Researcher: The target is a PaaI family thioesterase from Bacteroidota. The site spans strands and a loop near its N-terminus, a helix, and the C-terminal tail.

Target sequence: MQWLDPVLVKATEGQLTFAYTIRPEMTNPIGTLHGGVTAAIIDDAIGATMFSLGEPHFYTTLNNVIDYFAPAWPGQEVLAITSLIKRGRQIVHAQCEIRERNENKLLARGISNLMRTDRKKEINT

Starting nanobody: DVQLVESGGGLVQPGGSLRLSCAASGRTDSIFHLGWFRQAPGKEREFVVAIIALGGTYDAVSLEGRFTISRDNAKNTVYLQINSLRPEDTAVYYCASRASLRGIGNFSPGRFAYWGQGTLVTVSS

Co-folded model of the target and the binder:
Amino acid sequence: MQWLDPVLVKATEGQLTFAYTIRPEMTNPIGTLHGGVTAAIIDDAIGATMFSLGEPHFYTTLNNVIDYFAPAWPGQEVLAITSLIKRGRQIVHAQCEIRERNENKLLARGISNLMRTDRKKEINT
Amino acid sequence: DVQLVESGGGLVQPGGSLRLSCAASGRTDSIFHLGWFRQAPGKEREFVVAIIALGGTYDAVSLEGRFTISRDNAKNTVYLQINSLRPEDTAVYYCASRASLRGIGNFSPGRFAYWGQGTLVTVSS
């Protein structure tokens, strides 16, 4: 996840906003943000949101369903805005919107379900 | 600019308890992660406990749960409760914060941008 280089820019109840800079190596052959990198951003932002809750168990992604609405270009910043839609005992349902930072244009939206595992998180000190 | 000021250090007997405070001022709207570190004489600064966005907490396993962090958002203050104090807990205790999410599970000192001046805790009979 270091490759994505996220920056947390806003935290409110149940919602985090992360900024990502679009680099040239993140593009598809036509020069726009690769859909696979958008998917990685969504997964990374949701994972960081789960970590920020302090949940002791590791959650694994069951799915990540993404709608793509508009392209993004190298040099732009995008915001990943996460929301926890439902936090059950075993399953968390989360949403992440991807928006272009300057004009707030919706670029993509992901819906994910995450399942609690028996594995506990470890931290690096 | 963020300023962090620790207080509550002092001399305590083994087995006692102590509560440290860290008051934050300045641009506190950019403070998402706050942590406590300590530095014993002749040793490197080490992670103790952190509270992060959305209220999750993480502590160093080697400290056996004796150190608890809490936050009072109304006062822009975090607290460190230290229980069952031992002579090896003698150290200068530092409050620190980070804005960047790079390596969210990495609590090494290099990940924290703002530091208080420290408060001395001495544990002796």

Modeller: All structures and outcomes here are computed predictions, untested by experiment. Numbering is sequential along each chain, following no antibody scheme. Each design is made from, and compared with, the best so far, the incumbent. Mutations are in the binder, and the partners they touch are the target's.

Researcher: CDR1's Phe32 lies along target Leu8 to Ala11. In CDR3, Gly105 and Phe107 hydrogen-bond to Asn124's backbone, and Phe107 touches Phe51 and Ile123. True or false: Phe32Leu+Gly105Ile+Phe107Tyr changes predicted binding very little.

Modeller: False; predicted binding deteriorates. Ile105 adds contacts with Phe51 and the tail, but Leu32 loses Val9 and Lys10, Tyr107 loses Phe51, and binder Arg102 loses its salt bridge to Asp5. The losses may outweigh the gain.

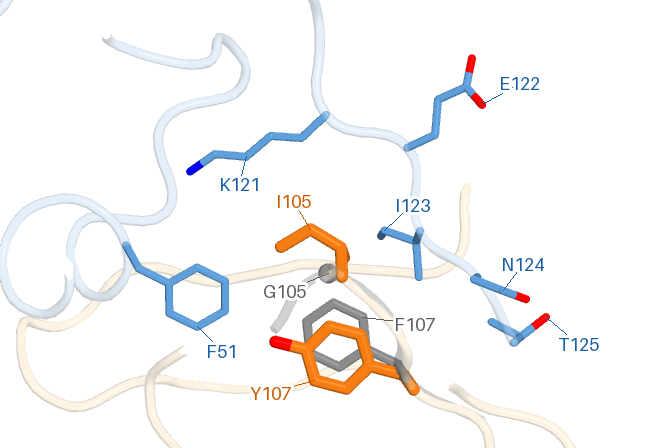
Gly105Ile+Phe107Tyr near target Phe51, Ile123 and Asn124, with old side chains gray, new ones orange and target residues blue. These views use one predicted model apiece and draw its polar contacts as dashes; a bond that most other predictions lack is treated as absent in the text.

Researcher: CDR2's Gly56 bonds to target Ser52's backbone. In CDR3, Ser100 has no steady partner, and Leu101 touches Leu8 and Phe18. Suppose Gly56Tyr+Ser100Arg+Leu101Ile were present. Would this be a poorer binder?

Modeller: No, a better one is predicted, and it becomes the incumbent. Tyr56 adds Leu53 and Gly54, Arg100 forms a salt bridge with Asp5, and Ile101 bonds to Pro6's backbone. Charge and backbone pairing plausibly help, though no mutation is isolated.

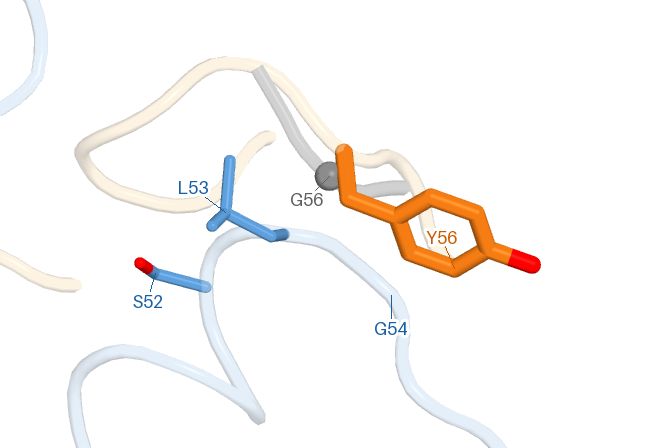
Gly56Tyr beside target Ser52, Leu53 and Gly54.

Researcher: In CDR3, Ile101 touches Pro6 and Phe18, and Ile104 touches the helix at Ala48 and Phe51. Does Ile101Leu+Ile104Leu help or hurt?

Modeller: It hurts predicted binding. Both leucines keep those partners, and Leu101 adds Val7 and Leu8, so the contacts don't explain it.

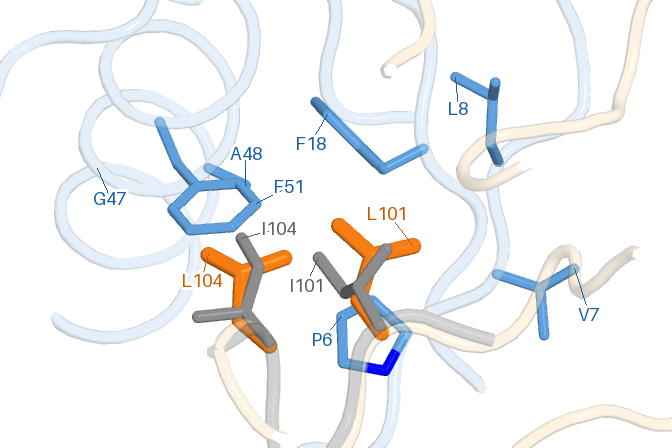
Ile101Leu+Ile104Leu among target Pro6, Phe18, Ala48 and Phe51.

Researcher: CDR2's Ala53 rests against Leu16. Tell me whether Ala53Met affects binding.

Modeller: It seems to: predicted binding weakens sharply, with no reliable placement of the binder. There is probably too little room for methionine.

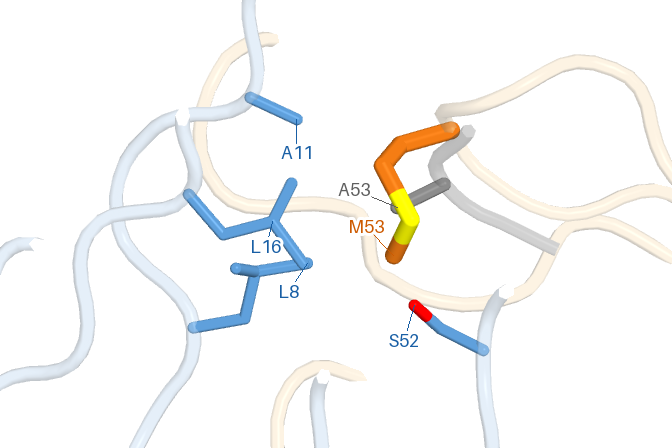
Ala53Met near target Leu8, Ala11, Leu16 and Ser52.

Researcher: CDR2's Gly55 grazes target Ser52, while CDR3's Arg102 touches Gln2 and pairs with Asp5. Is Gly55Asp+Arg102Ser predicted to strengthen or weaken binding?

Modeller: Predicted to weaken it greatly, leaving the pose uncertain. Serine cannot make that salt bridge, and the CDR2 turn may need glycine's flexibility.

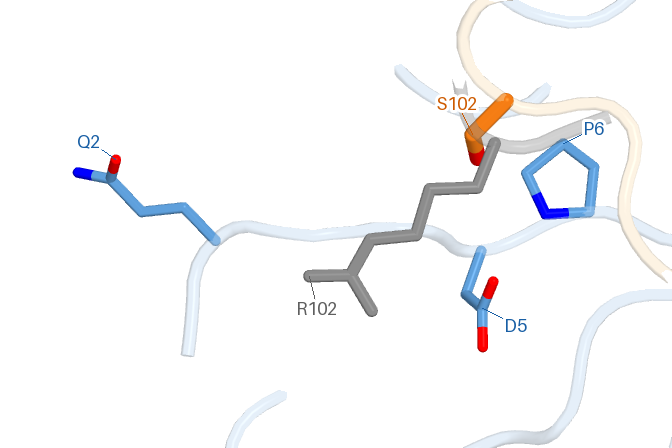
Arg102Ser beside target Gln2, Asp5 and Pro6.

Researcher: CDR2's Leu54 nestles against target Leu16, Ser52 and Leu53. In CDR3, Ile104 meets Ala48 and Phe51, and Ser108 brushes the tail. True or false: Leu54Phe+Ile104Leu+Ser108Asn changes binding very little.

Modeller: False; modelled binding deteriorates badly, and no trustworthy pose emerges. Phenylalanine may be too bulky for leucine's niche, though the other mutations could contribute.

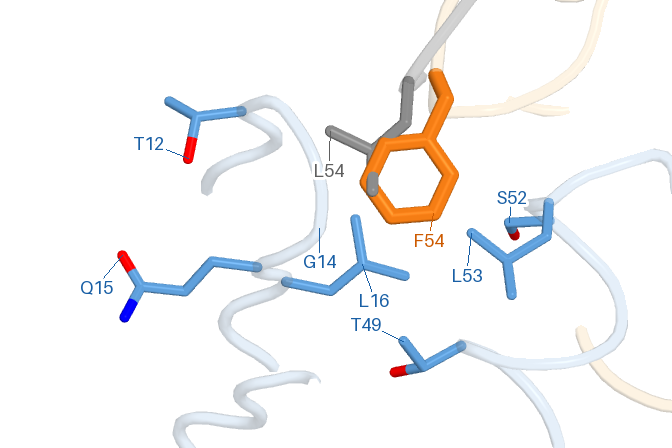
Leu54Phe among target Leu16, Thr49, Ser52 and Leu53.

Researcher: CDR1's Asp29 bonds to Ala11's backbone, and Ile101 touches Pro6 and Phe18. Suppose Asp29Pro+Ile101Thr were present. Would binding be poorer?

Modeller: Yes, far poorer in prediction. Pro29 touches Val9 but loses the Ala11 bond, perhaps because proline lacks an amide hydrogen and restricts the backbone. Thr101 keeps the Pro6 bond and touches Leu8 and Phe18, but offers them less hydrophobic surface.

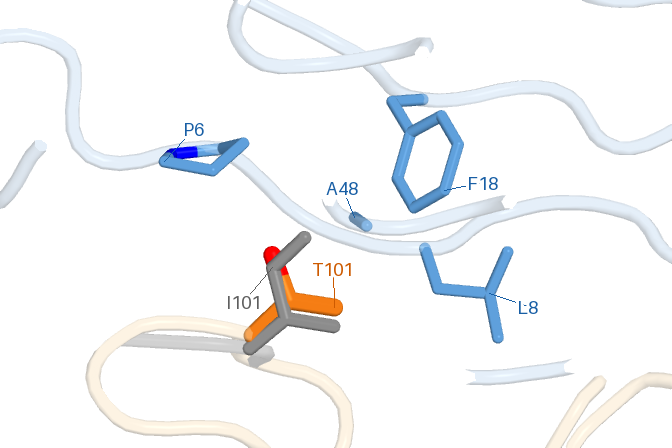
Ile101Thr near target Pro6, Leu8 and Phe18.

Researcher: CDR2's Tyr58 bonds to Phe51's backbone and lies against Phe51 and Ile123. Asp29 holds Ala11, and Ser108 skims the tail. Does Asp29Pro+Tyr58Asp+Ser108Asn help or hurt?

Modeller: It hurts predicted binding severely, and the new contacts are uncertain. A charge replacing a ring beside hydrophobic residues is probably costly, and proline is again suspect.

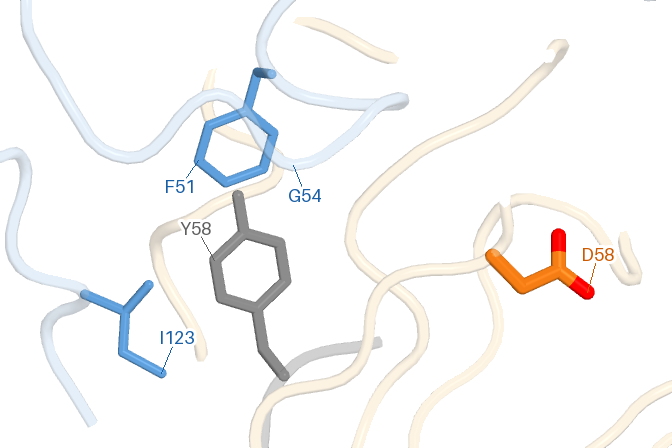
Tyr58Asp overlaid on the earlier pose, near target Phe51, Gly54 and Ile123.

Researcher: Tell me whether Gly55Thr+Tyr58Leu affects binding. It replaces the glycine near target Ser52 and that same ring against Phe51 and Ile123.

Modeller: It seems to: computed binding weakens greatly, without a dependable pose. Threonine may strain the turn, or leucine may be a poor substitute for a flat ring.

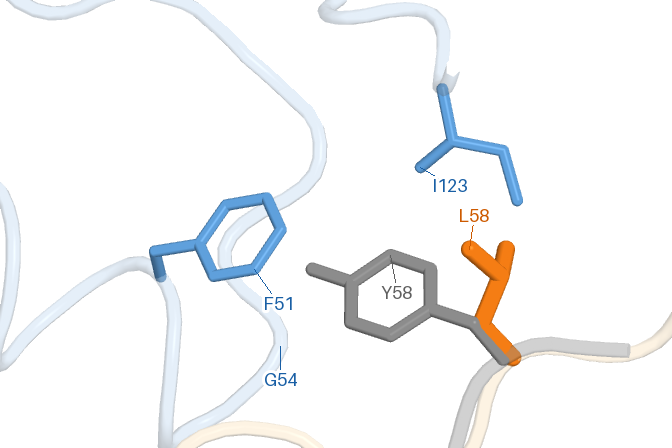
Tyr58Leu overlaid on the earlier pose, near target Phe51, Gly54 and Ile123.

Researcher: CDR2's Ile52 touches target Phe51 and Ser52, and Tyr58 still bonds to Phe51. Is Ile52Ser+Tyr58Phe predicted to strengthen or weaken binding?

Modeller: Predicted to strengthen it, giving a new incumbent. Binder Ser52 hydrogen-bonds to the backbone of target Ser52. Phe58 loses tyrosine's bond but still covers Phe51 and Ile123, and binder His33 now reaches Phe51. The ring apparently matters more than its hydroxyl, though either mutation could supply the gain.

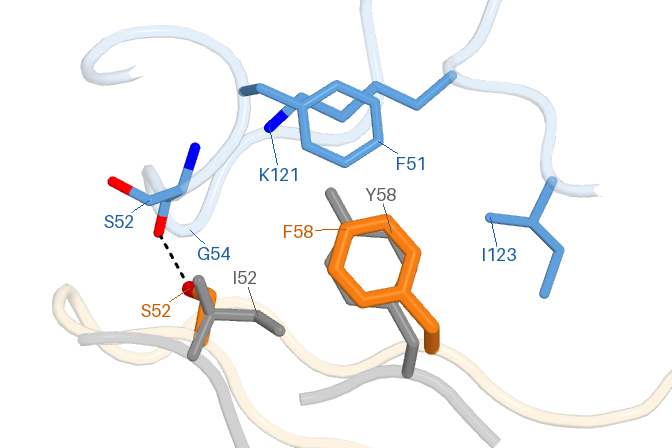
Ile52Ser+Tyr58Phe beside target Phe51, Ser52 and Ile123.

Researcher: Leu54 sits against Leu16 and the helix, and Ile101 against Pro6 and Phe18. True or false: Leu54Thr+Ile101Arg changes binding very little.

Modeller: False; predicted binding falls steeply, with no clear docking arrangement. Both mutations bring polar groups to hydrophobic patches, a likely mismatch.

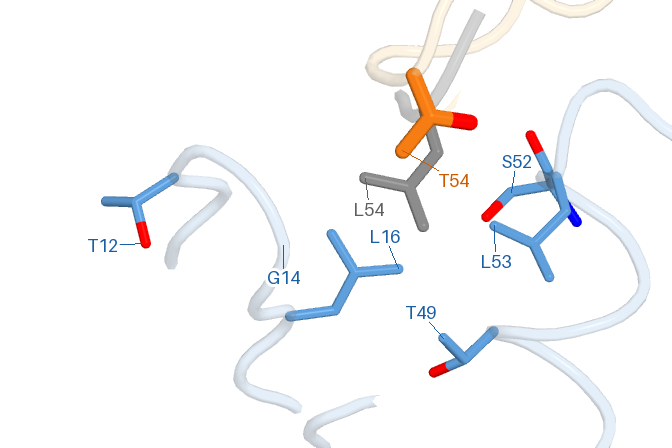
Leu54Thr overlaid on the earlier pose, near target Leu16, Ser52 and Leu53.

Researcher: CDR1's Ser30 touches Val9. Suppose Ser30Ala were present. Would this be a poorer binder?

Modeller: Yes, a far poorer one is predicted, and its pose is unresolved. The hydroxyl might support the loop's shape, but the contacts don't explain so large an effect.

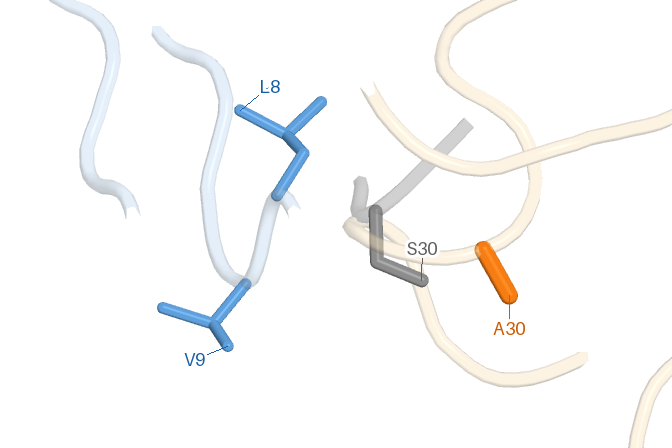
Ser30Ala overlaid on the earlier pose, near target Leu8 and Val9.

Researcher: Phe32 now touches target Leu8, Phe18, Ala48 and Ser52, while Ser108 grazes Asn124 and Thr125. Does Phe32Leu+Ser108Asn help or hurt?

Modeller: It hurts modelled binding. Leu32 keeps only Leu8, and Asn108 just brushes Asn124. Leucine seems too small to bridge the strands and helix.

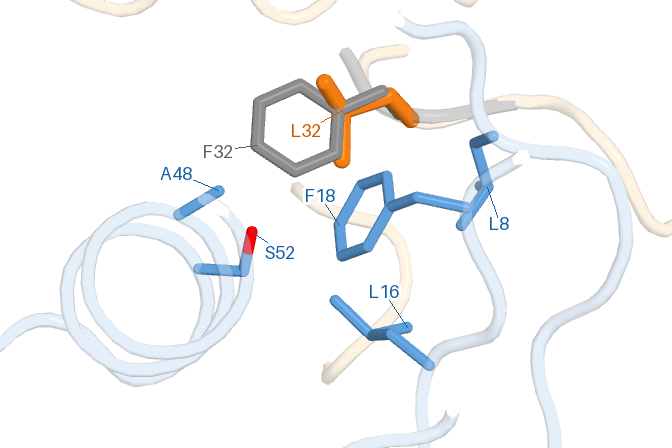
Phe32Leu among target Leu8, Phe18, Ala48 and Ser52.

Researcher: Ser30 touches Val9, and Gly105 bonds to Asn124. Tyr56 bonds to target Ser52 and now touches Leu53 through Pro56, plus Lys121. Tell me whether Ser30Val+Tyr56Phe+Gly105Thr affects binding.

Modeller: It seems to: predicted binding weakens greatly. Val30 and Thr105 keep their partners, and Thr105 adds Phe51, but Phe56 retains only Leu53 and Gly54, and binder Arg102 loses its salt bridge. Those losses may matter, as may removing Ser30's hydroxyl again.

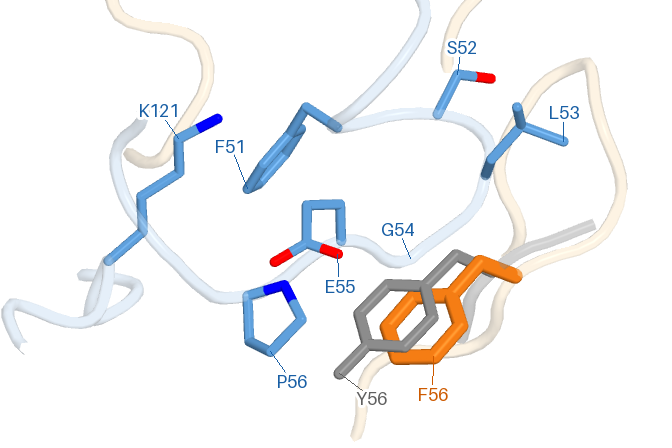
Tyr56Phe beside target Ser52 through Pro56 and Lys121.

Researcher: Tyr56 has those same contacts, while in CDR3 Arg100 pairs with Asp5 and Asn106 touches Asn124. Is Tyr56Gly+Arg100Ser+Asn106Arg predicted to strengthen or weaken binding?

Modeller: Neither; predicted binding stays about the same, and the incumbent remains. Gly56 keeps only the backbone bond, Ser100 and Arg106 make glancing contacts, and both salt bridges to target Asp5 vanish. Something may be offsetting these losses.

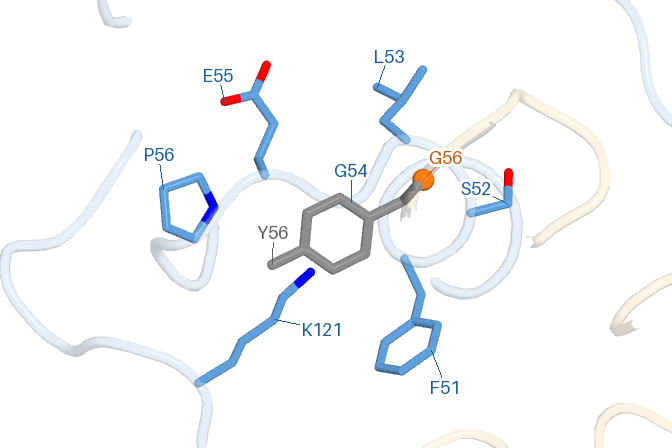
Tyr56Gly near target Ser52 through Pro56 and Lys121.

Researcher: True or false: Tyr56Gly alone, removing the ring that touches Leu53 through Pro56 and Lys121, changes binding very little.

Modeller: False; predicted binding improves, and this becomes the incumbent. Gly56 keeps its bond to target Ser52, although binder Ser52 loses its own. Binder Ala53 regains Leu16 and Phe107 regains Phe51, so glycine may let the loops settle better. This suggests that Arg100Ser+Asn106Arg cancels the benefit in the previous design.

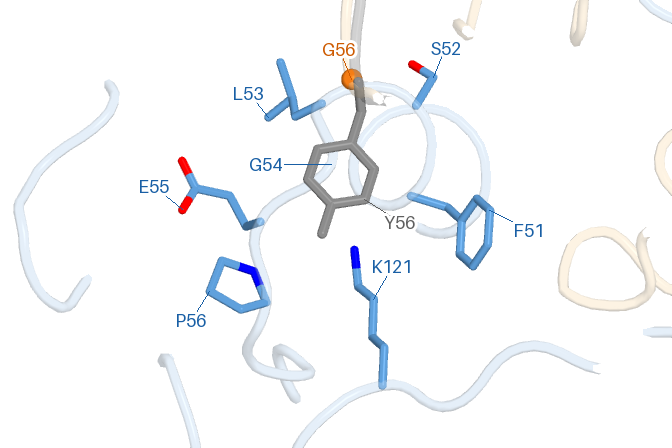
Tyr56Gly alone, beside target Phe51 through Pro56.

Researcher: Ile101 still touches Pro6 and Phe18, and Ile104 touches Ala48 and Phe51. Suppose Ile101Leu+Ile104Leu were present in this incumbent. Would binding be poorer?

Modeller: No, it is predicted to be about as good, and the incumbent stays. The contacts persist, with Leu101 adding Val7. The pair's earlier cost apparently depends on the surrounding sequence.

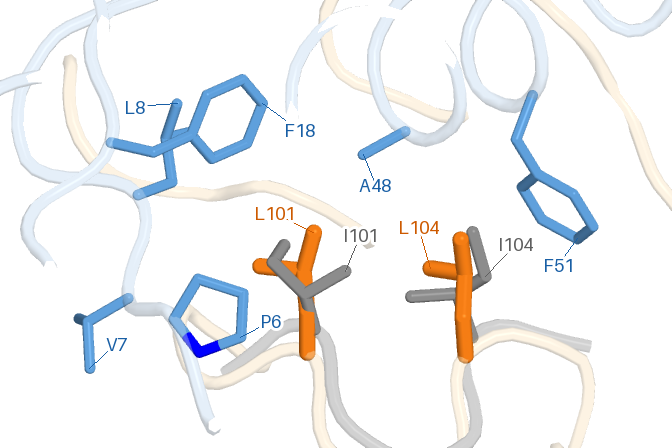
Ile101Leu+Ile104Leu among target Pro6, Val7, Phe18, Ala48 and Phe51.

Researcher: Which design is best overall?

Modeller: The one carrying Ile52Ser+Tyr58Phe+Ser100Arg+Leu101Ile. It has a confidently modelled interface and is predicted to bind far better than the start.

Final sequence: DVQLVESGGGLVQPGGSLRLSCAASGRTDSIFHLGWFRQAPGKEREFVVAISALGGTFDAVSLEGRFTISRDNAKNTVYLQINSLRPEDTAVYYCASRARIRGIGNFSPGRFAYWGQGTLVTVSS

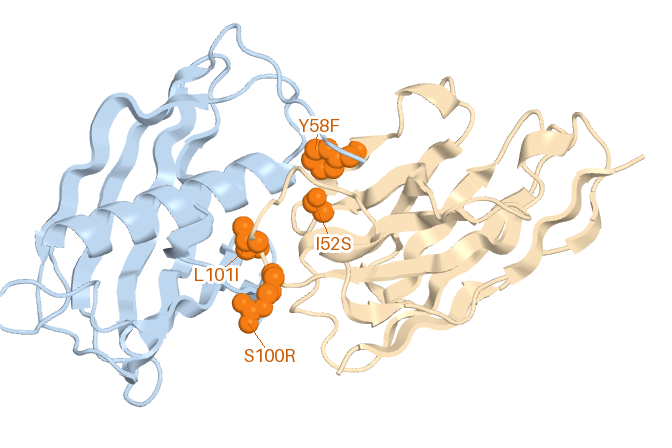
The final complex, target pale blue and binder pale orange, with side chains that differ from the start as orange spheres.

Researcher: What does this target want from a binder?

Modeller: The predictions favor hydrophobic side chains of fitting size: binder Phe32 bridging strands and helix, Leu54 against target Leu16 and Leu53, and Phe58 and Phe107 against target Phe51 and Ile123. Isoleucines at binder 101 and 104 cover target Phe18 and Ala48, with a leucine pair at best equal. Around that core, they favor arginines at 100 and 102 near target Asp5, serines at 30 and 52, and backbone bonds to target Pro6, Leu8, Ala11, Ser52 and Asn124.

They also favor keeping binder Ala53, Gly55 and Gly56 small, since extra contacts need not improve a design. Single mutations argue against methionine at 53, tyrosine at 56 and alanine at 30. Combined mutations argue, less certainly, against proline at 29, losing the ring at 32 or 58, and polar side chains at 54 or 101.